# Substitutions in an antibody Fv against PPT2

The target was human lysosomal thioesterase PPT2: SYKPVIVVHGLFDSSYSFRHLLEYINETHPGTVVTVLDLFDGRESLRPLWEQVQGFREAVVPIMAKAPQGVHLICYSQGGLVCRALLSVMDDHNVDSFISLSSPQMGQYGDTDYLKWLFPTSMRSNLYRICYSPWGQEFSICNYWHDPHHDDLYLNASSFLALINGERDHPNATVWRKNFLRVGHLVLIGGPDDGVITPWQSSFFGFYDANETVLEMEEQLVYLRDSFGLKTLLARGAIVRCPMAGISHTAWHSNRTLYETCIEPWLS

The starting Fv, with heavy (HC) and light (LC) chains each numbered sequentially, was: VH: QVQLVQSGAEVKKPGSSVKVSCKASGGTFSSYAISWVRQAPGQGLEYLGYIIPIFGTAHYNEKFKGRVTITADKSTSTAYMELSSLRSEDTAVYYCARVDYDEFGSYGMDVWGQGTMVTVSS VL: DVVMTQSPLSLPVTLGQPASISCRSSQSLVYSDGNTYLNWFQQRPGQSPRRLIYKVSDRDSGVPDRFSGSGSGTDFTLKISRVEAEDVGVYYCMQGTHWPYTFGQGTKLEIK

Predicted starting complex, target first:
Amino acid sequence: SYKPVIVVHGLFDSSYSFRHLLEYINETHPGTVVTVLDLFDGRESLRPLWEQVQGFREAVVPIMAKAPQGVHLICYSQGGLVCRALLSVMDDHNVDSFISLSSPQMGQYGDTDYLKWLFPTSMRSNLYRICYSPWGQEFSICNYWHDPHHDDLYLNASSFLALINGERDHPNATVWRKNFLRVGHLVLIGGPDDGVITPWQSSFFGFYDANETVLEMEEQLVYLRDSFGLKTLLARGAIVRCPMAGISHTAWHSNRTLYETCIEPWLS
Amino acid sequence: QVQLVQSGAEVKKPGSSVKVSCKASGGTFSSYAISWVRQAPGQGLEYLGYIIPIFGTAHYNEKFKGRVTITADKSTSTAYMELSSLRSEDTAVYYCARVDYDEFGSYGMDVWGQGTMVTVSS
Amino acid sequence: DVVMTQSPLSLPVTLGQPASISCRSSQSLVYSDGNTYLNWFQQRPGQSPRRLIYKVSDRDSGVPDRFSGSGSGTDFTLKISRVEAEDVGVYYCMQGTHWPYTFGQGTKLEIK
Repeated sequence: SYKPVIVVHGLFDSSYSFRHLLEYINETHPGTVVTVLDLFDGRESLRPLWEQVQGFREAVVPIMAKAPQGVHLICYSQGGLVCRALLSVMDDHNVDSFISLSSPQMGQYGDTDYLKWLFPTSMRSNLYRICYSPWGQEFSICNYWHDPHHDDLYLNASSFLALINGERDHPNATVWRKNFLRVGHLVLIGGPDDGVITPWQSSFFGFYDANETVLEMEEQLVYLRDSFGLKTLLARGAIVRCPMAGISHTAWHSNRTLYETCIEPWLS
Repeated sequence: QVQLVQSGAEVKKPGSSVKVSCKASGGTFSSYAISWVRQAPGQGLEYLGYIIPIFGTAHYNEKFKGRVTITADKSTSTAYMELSSLRSEDTAVYYCARVDYDEFGSYGMDVWGQGTMVTVSS
Repeated sequence: DVVMTQSPLSLPVTLGQPASISCRSSQSLVYSDGNTYLNWFQQRPGQSPRRLIYKVSDRDSGVPDRFSGSGSGTDFTLKISRVEAEDVGVYYCMQGTHWPYTFGQGTKLEIK
């Protein structure tokens, strides 16, 4: 039988978005228990990411306890950051495949379609002013906002991303790295036509330098210092990169070719 | 030159709701945090919550969870605070206030509205 | 919630004399960015609060230099070097480091 699958949704999202993904899993892996966690839905997804991590931790414990042979995580968009933090804080997780579905793993620096709809004027060059403050850090978007032109503010003020990436000292960093390294596979999915994740290479642990030139994962300080285990995972052969063009941000969980190519092989 | 102008005083019965408006003029609205703070007669200040209009959602003091709703309309540069299931203890002046920022961050509430008296009596 | 404790709660002062108001927090107000989000507000009779001091010691625009703020960590002070008649009102400290943000009880400054 197949390992249970736990699905974690993204910003302004809910469990309803994943019905096609559920259909695909049922077709290729009959009998698989799939749980789409119904927490922090819609506007609740703007709550601080550490609050979300705590809530999702409480929800996954009984699922993992019923599956001693392991579980898989499929984590979409903002949900991929929630899941990565979850794997760091849980010393008893039994996750085999962590499938990161177009998640801003190194942060976000872009005017999303959502932000443009609400505020037609570009805001990306000015969001650091509110985001790198206590008021801003109470919202999930600001927890992973990463302005490459104000990196020192990011490093000092980020209450979430700079910590889970090991970019700012934390007393638990060694334990978090040890816990994260217990994952069997890290499956990174994303693509150039996403339209929301900016730069799209954030889904592969790439990000902008100060000139907005994308540095790939292996060029990042967090990789080179092995701050949370990326270098160790790569050396172990545990990182799978699955880029796919032609998929917009809202279509990752409803594209059959994407599922068959990038997700299905990892649902043992 | 930034001003916050609030709606007028209200007298309400217990169990009803009140919605107070806060219109910003003479400056930027969407990227500032707009806070709501109340002051019962002869008492101190109590923080209800705030909204950052570009995110379209508010952050609430848990003490008021379920009774307070804070919203914003960027097209009119107006924030709203609605308090439901009113009790006599909710009699207070309700203020909105803007949180300022500069190129190094946000620091606190630099501009306050004039206040809106809400009286809850039977 | 972070408790902000002001002392004294009532402060009668002779015109022209100094005044000092203490504010203590139940935990450190130093945020992860190195800033201390401690503010002081003045509320004159019948008026809205107005900010005097932010970041412990930075004076807001238009605030006379007789007002000064100091302190660190958990202990903070607002000083008025020479009290004037227009200074009558209630003074509040507020912390903006730990949600939910909280105010001190207030200190009523009166001319005796």

All structures and binding outcomes here came from computation, not experiment.

## HC Y50->W/H59->N

HC Y50 hydrogen-bonded to the target's W135 backbone and lay against W135 and F139, while HC H59 hydrogen-bonded to target E138 and touched F139. With both replaced, predicted binding was far weaker. No reliable pose emerged, so the contacts could not explain why, though tryptophan may have been too bulky.

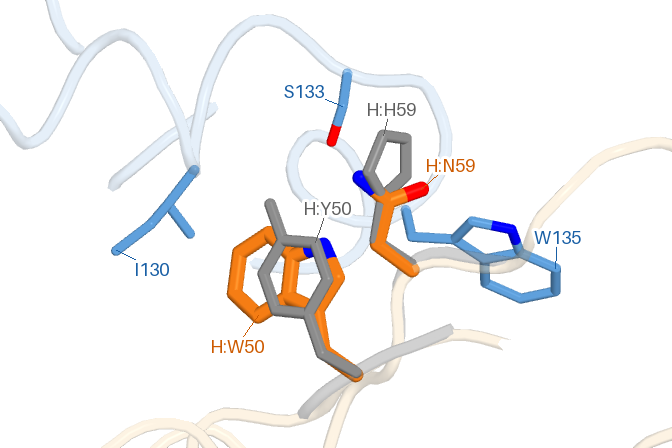
HC Y50->W/H59->N near target I130, S133 and W135, with the old binder overlaid on the new pose, old side chains gray, new ones orange and target residues blue. Only one of the repeated predictions is pictured each time, with dashes for its possible hydrogen bonds; the discussion ignores those that don't recur across predictions.

## HC H59->N/G105->S

This variant again replaced the histidine beside target E138 and F139, along with HC G105, which had no stable contact. It was a better predicted binder and became the working design. HC N59 only grazed the target and HC S105 made no lasting contact, but HC I54 and F55 now reached target I130. That packing may have helped, although neither substitution could be credited alone. Since asparagine was tolerated here, HC Y50->W was the likelier cause of the earlier loss.

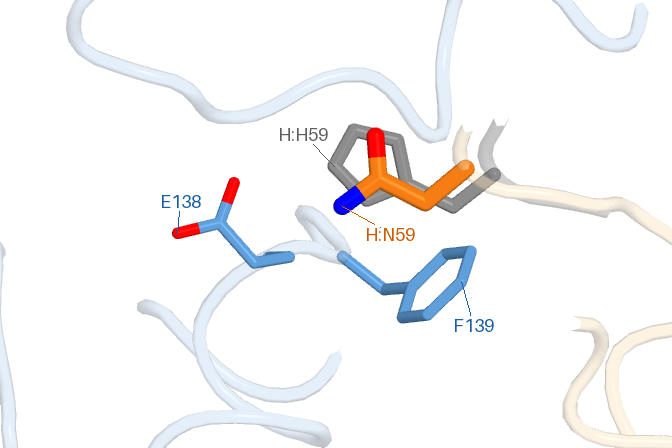
HC H59->N beside target E138 and F139.

## LC S32->R

LC S32 hydrogen-bonded to the backbone of target N156. Arginine brought a predicted loss and was not kept. It lay against target S159 but put positive charge near target R168, and LC Y31 and D33 lost their hydrogen bonds to the target backbone. Repulsion and a disturbed loop were plausible causes.

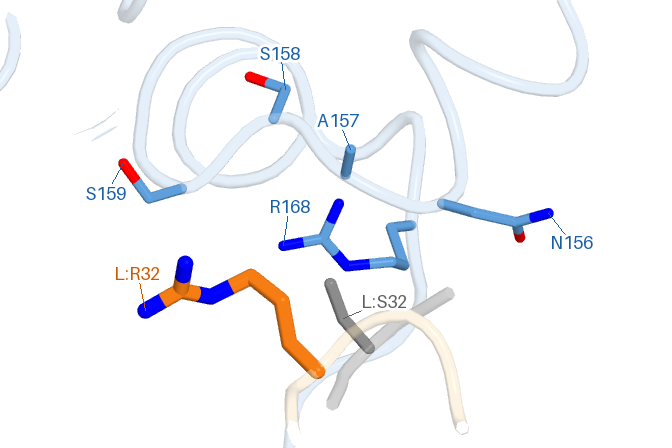
LC S32->R with target N156, A157, S159 and R168.

## HC Y101->F

HC Y101, in CDR-H3, rested against target R129, I130 and W135. Removing its hydroxyl made predicted binding slightly stronger, and the substitution was carried forward. Phenylalanine kept those partners and added target S133, suggesting that this partly nonpolar patch needed the ring more than the hydroxyl.

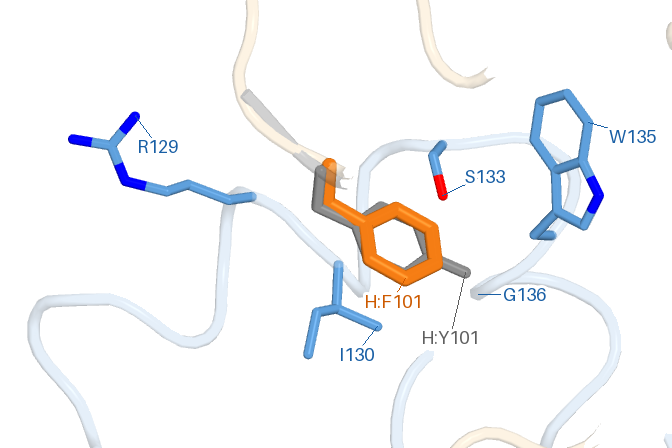
HC Y101->F among target R129, I130, S133 and W135.

## HC D100->G/F101->Y/S105->G

Of these residues, only HC F101 had steady contacts, with target R129, I130, S133 and W135. The result was a slight predicted loss, so the working design stood. The tyrosine shifted toward target Y128 and L153 and formed a backbone hydrogen bond with R129, while HC G100 brushed the surface. Glycine may have loosened the loop enough for the ring to leave target W135.

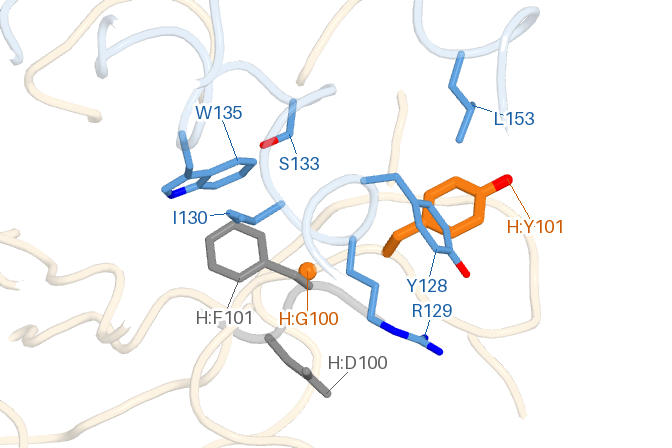
HC D100->G/F101->Y with target Y128, R129, I130, W135 and L153.

## HC F101->Y/S105->G/Y107->F

HC F101 and Y107 both touched target S133 and W135, whereas HC S105 had no regular partner. This variant was a poorer predicted binder and was set aside. HC F107 preserved the old contacts, but HC Y101 held only target R129 and I130. That fitted a preference for phenylalanine at HC 101, without isolating it as the cause.

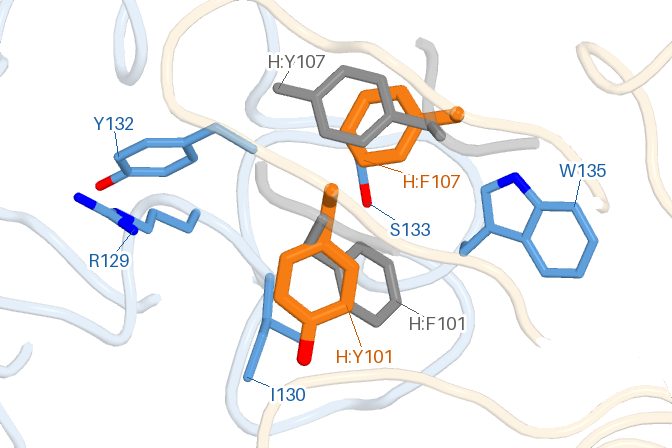
HC F101->Y/Y107->F near target R129, I130, S133 and W135.

## HC I54->L/F104->Y/S105->G and LC Y31->W/S32->R

HC I54 sat against target L118, F119 and M123, while HC F104 and S105 lacked stable contacts. LC Y31 touched target P134, and LC S32 bonded to the target's N156 backbone. Together the substitutions gave a slight predicted gain and a new working design.

LC W31 spread across target Y132, S133, P134, Q137 and A157. LC R32 hydrogen-bonded to the target's A157 backbone, though it remained near R168, and HC L54 kept only target F119. The broad indole plausibly supplied the benefit, perhaps also accommodating an arginine that had been unfavorable alone.

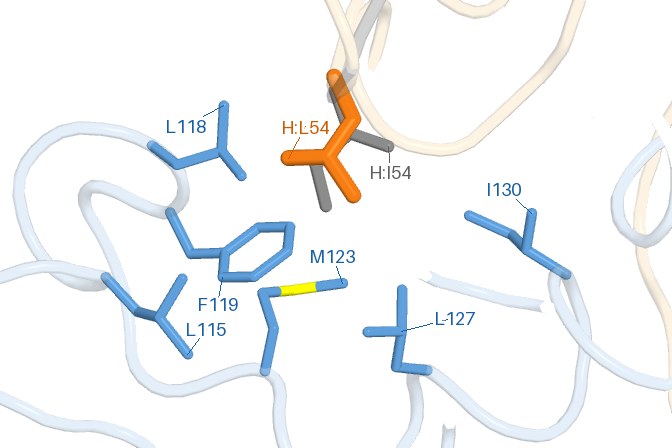
HC I54->L beside target L118, F119, M123 and L127.

## HC Y50->I/T57->W and LC W31->P/R32->L

HC Y50 engaged target W135 and F139, and HC T57 touched target L46 and F139. LC W31 and R32 covered the surface around target P134 and A157. The predicted loss was large, and the variant was dropped. The complex could not be modelled with confidence, leaving no contacts to interpret. Replacing HC Y50 had again coincided with a lost pose, but the added bulk at HC 57 or the altered LC loop could also have been responsible.

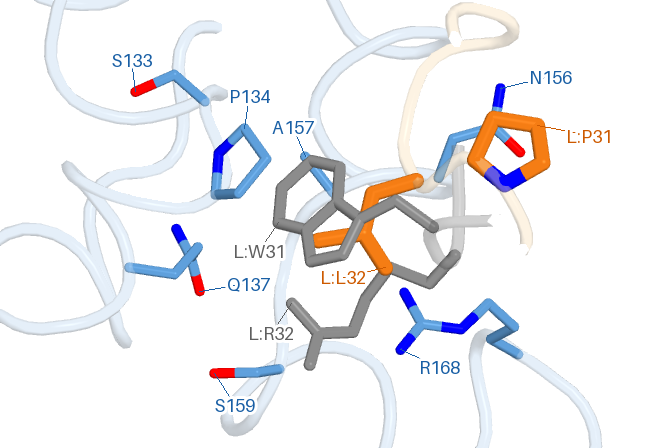
LC W31->P/R32->L with target P134, Q137, A157 and R168.

## HC L54->I/V99->T

HC L54 touched target F119, and HC V99 touched target W135. Predicted binding was probably weaker, and the working design was retained. HC I54 added target M123, but HC T99 had no persistent contact. Exchanging a methyl for a hydroxyl may have cost useful nonpolar packing against the target's tryptophan.

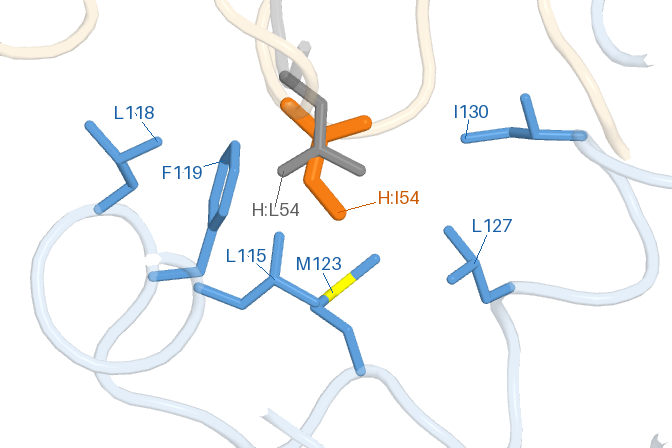
HC L54->I near target F119, M123 and L127.

## HC L54->I/F101->L

The leucine on target F119 was changed again, now with the ring that lay on target R129, I130, S133 and W135. The pair made a poorer predicted binder and was discarded. HC L101 kept only target I130 and W135, and LC Y101 lost its hydrogen bonds to the target backbone. Wider packing by HC I54 and a salt bridge from HC D102 to target R129 apparently could not make up for this, suggesting that the aromatic ring mattered.

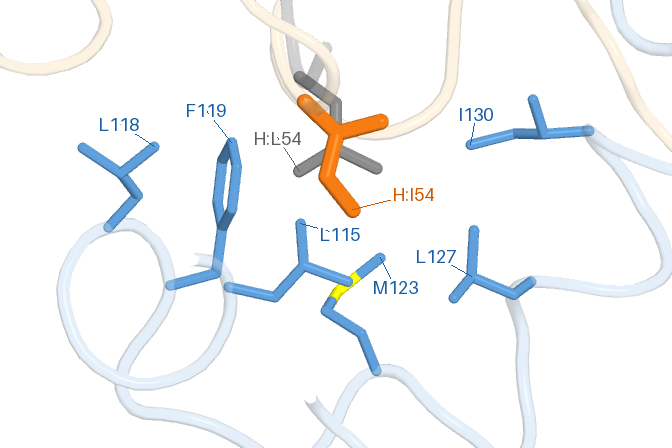
HC L54->I with target L115, F119 and M123.

## HC L54->I/A58->V

HC L54 leaned on target F119, while HC A58 only skimmed target F139. Predicted binding weakened, and neither substitution was adopted. HC I54 extended to target M123 and L127, and valine added nothing. Nearby, HC F55 traded target I130 and F139 for C131, so the branched valine may have nudged CDR-H2 into a less favorable position.

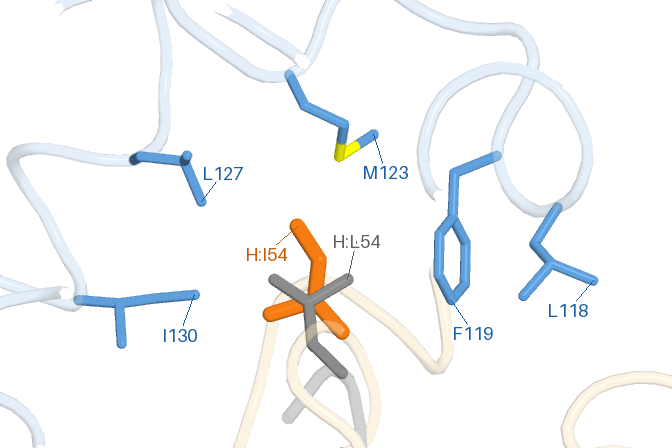
HC L54->I among target F119, M123, L127 and I130.

## HC L54->I/T57->A/D102->G and LC Y101->R

HC L54 contacted target F119, HC T57 contacted target L46 and F139, and HC D102 grazed target R129. LC Y101 lay on target W135 and hydrogen-bonded to the backbone there and at P134. A slight predicted gain made this the working design.

LC R101 stayed against target W135 and formed a salt bridge with E138, which also gained a hydrogen bond from HC Y50. HC A57 kept threonine's partners, HC I54 added target M123, and HC G102 remained marginal. Charge pairing was the most plausible benefit, although it was never tested alone.

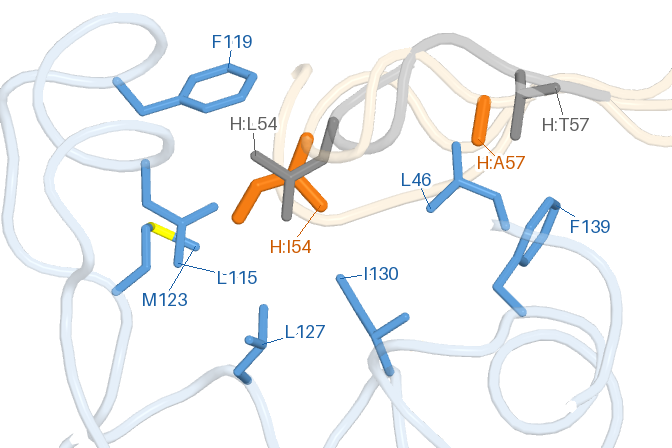
HC L54->I/T57->A with target L46, F119, M123 and F139.

## HC G27->Y/G56->E/G102->D/G108->P and LC G96->S

HC G56 made a backbone hydrogen bond to target R43. HC G102 lightly touched target R129, as LC G96 did target P134 and W135, while HC G27 and G108 had no steady partners. This variant was a slightly better predicted binder and replaced the working design.

HC P108 and LC S96 now pressed against target W135, and HC S106 hydrogen-bonded to it. HC E56 kept the backbone bond without forming a salt bridge, and HC Y27 and D102 added no contacts. Closer enclosure of target W135, perhaps with stiffer loops, could explain the result.

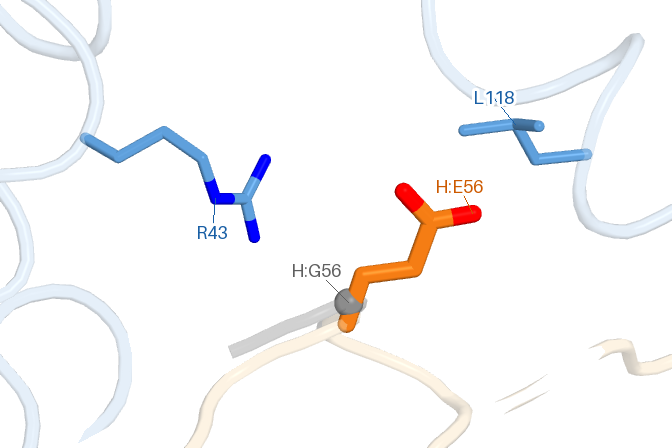
HC G56->E near target R43 and L118.

## LC W31->S/R101->F

LC W31 covered the patch around target P134, and LC R101 paired with target E138 while touching W135. Replacing them weakened predicted binding, so both stayed in the working design. Serine scarcely reached target P134, and phenylalanine touched P134 and W135 but could not form the salt bridge. HC Y50 also lost its bond to target E138, and LC R32 its bond to target A157. Lost surface coverage, lost charge pairing or both probably accounted for the decline.

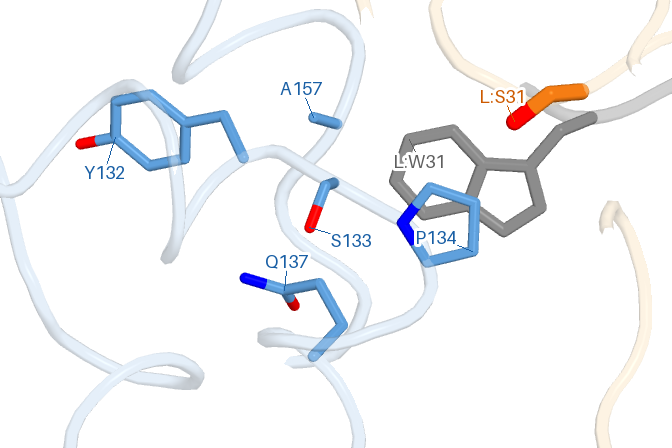
LC W31->S with target Y132, S133, P134, Q137 and A157.

## The resulting design

The best design came from HC G27->Y/G56->E/G102->D/G108->P with LC G96->S, and its predicted binding was far stronger than that of the starting Fv. Altogether it carried HC G27->Y/G56->E/T57->A/H59->N/Y101->F/F104->Y/G108->P and LC Y31->W/S32->R/G96->S/Y101->R.

Its sequence was: VH: QVQLVQSGAEVKKPGSSVKVSCKASGYTFSSYAISWVRQAPGQGLEYLGYIIPIFEAANYNEKFKGRVTITADKSTSTAYMELSSLRSEDTAVYYCARVDFDEYGSYPMDVWGQGTMVTVSS VL: DVVMTQSPLSLPVTLGQPASISCRSSQSLVWRDGNTYLNWFQQRPGQSPRRLIYKVSDRDSGVPDRFSGSGSGTDFTLKISRVEAEDVGVYYCMQSTHWPRTFGQGTKLEIK

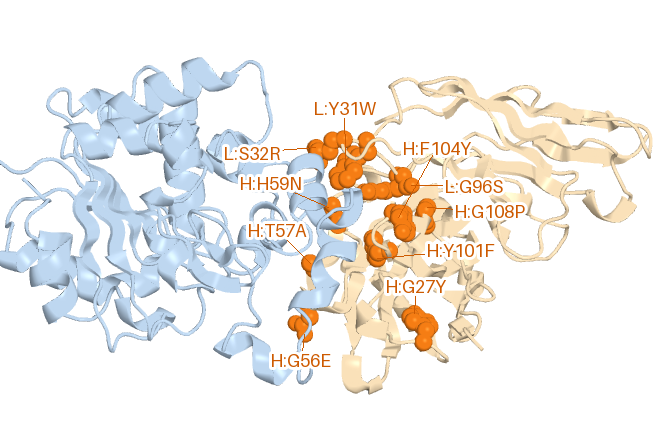
The whole final complex, with the target pale blue, the binder pale orange and side chains differing from the start as orange spheres.

## What the predictions favored against PPT2

The predictions favored surrounding target W135 with aromatic and compact nonpolar side chains: HC Y47, Y50, V99, F101 and P108. Tyrosine at HC 50 offered both packing and hydrogen bonds, whereas HC 101 did slightly better as phenylalanine. Hydrophobic HC I52, I54 and F55 covered the neighboring patch around target L127 and I130, with no clear preference between isoleucine and leucine at HC 54.

The better predicted binders also had a broad aromatic at LC 31 over target P134 and a positive charge at LC 101 facing target E138, though both arrived alongside other substitutions.

The predictions argued against replacing HC Y50, putting leucine at HC 101, making HC 99 polar, enlarging HC A58, or giving up LC W31 and R101, all inferences from combined substitutions. Arginine at LC 32, near target R168, was unfavorable alone and was retained only in designs that also had LC W31.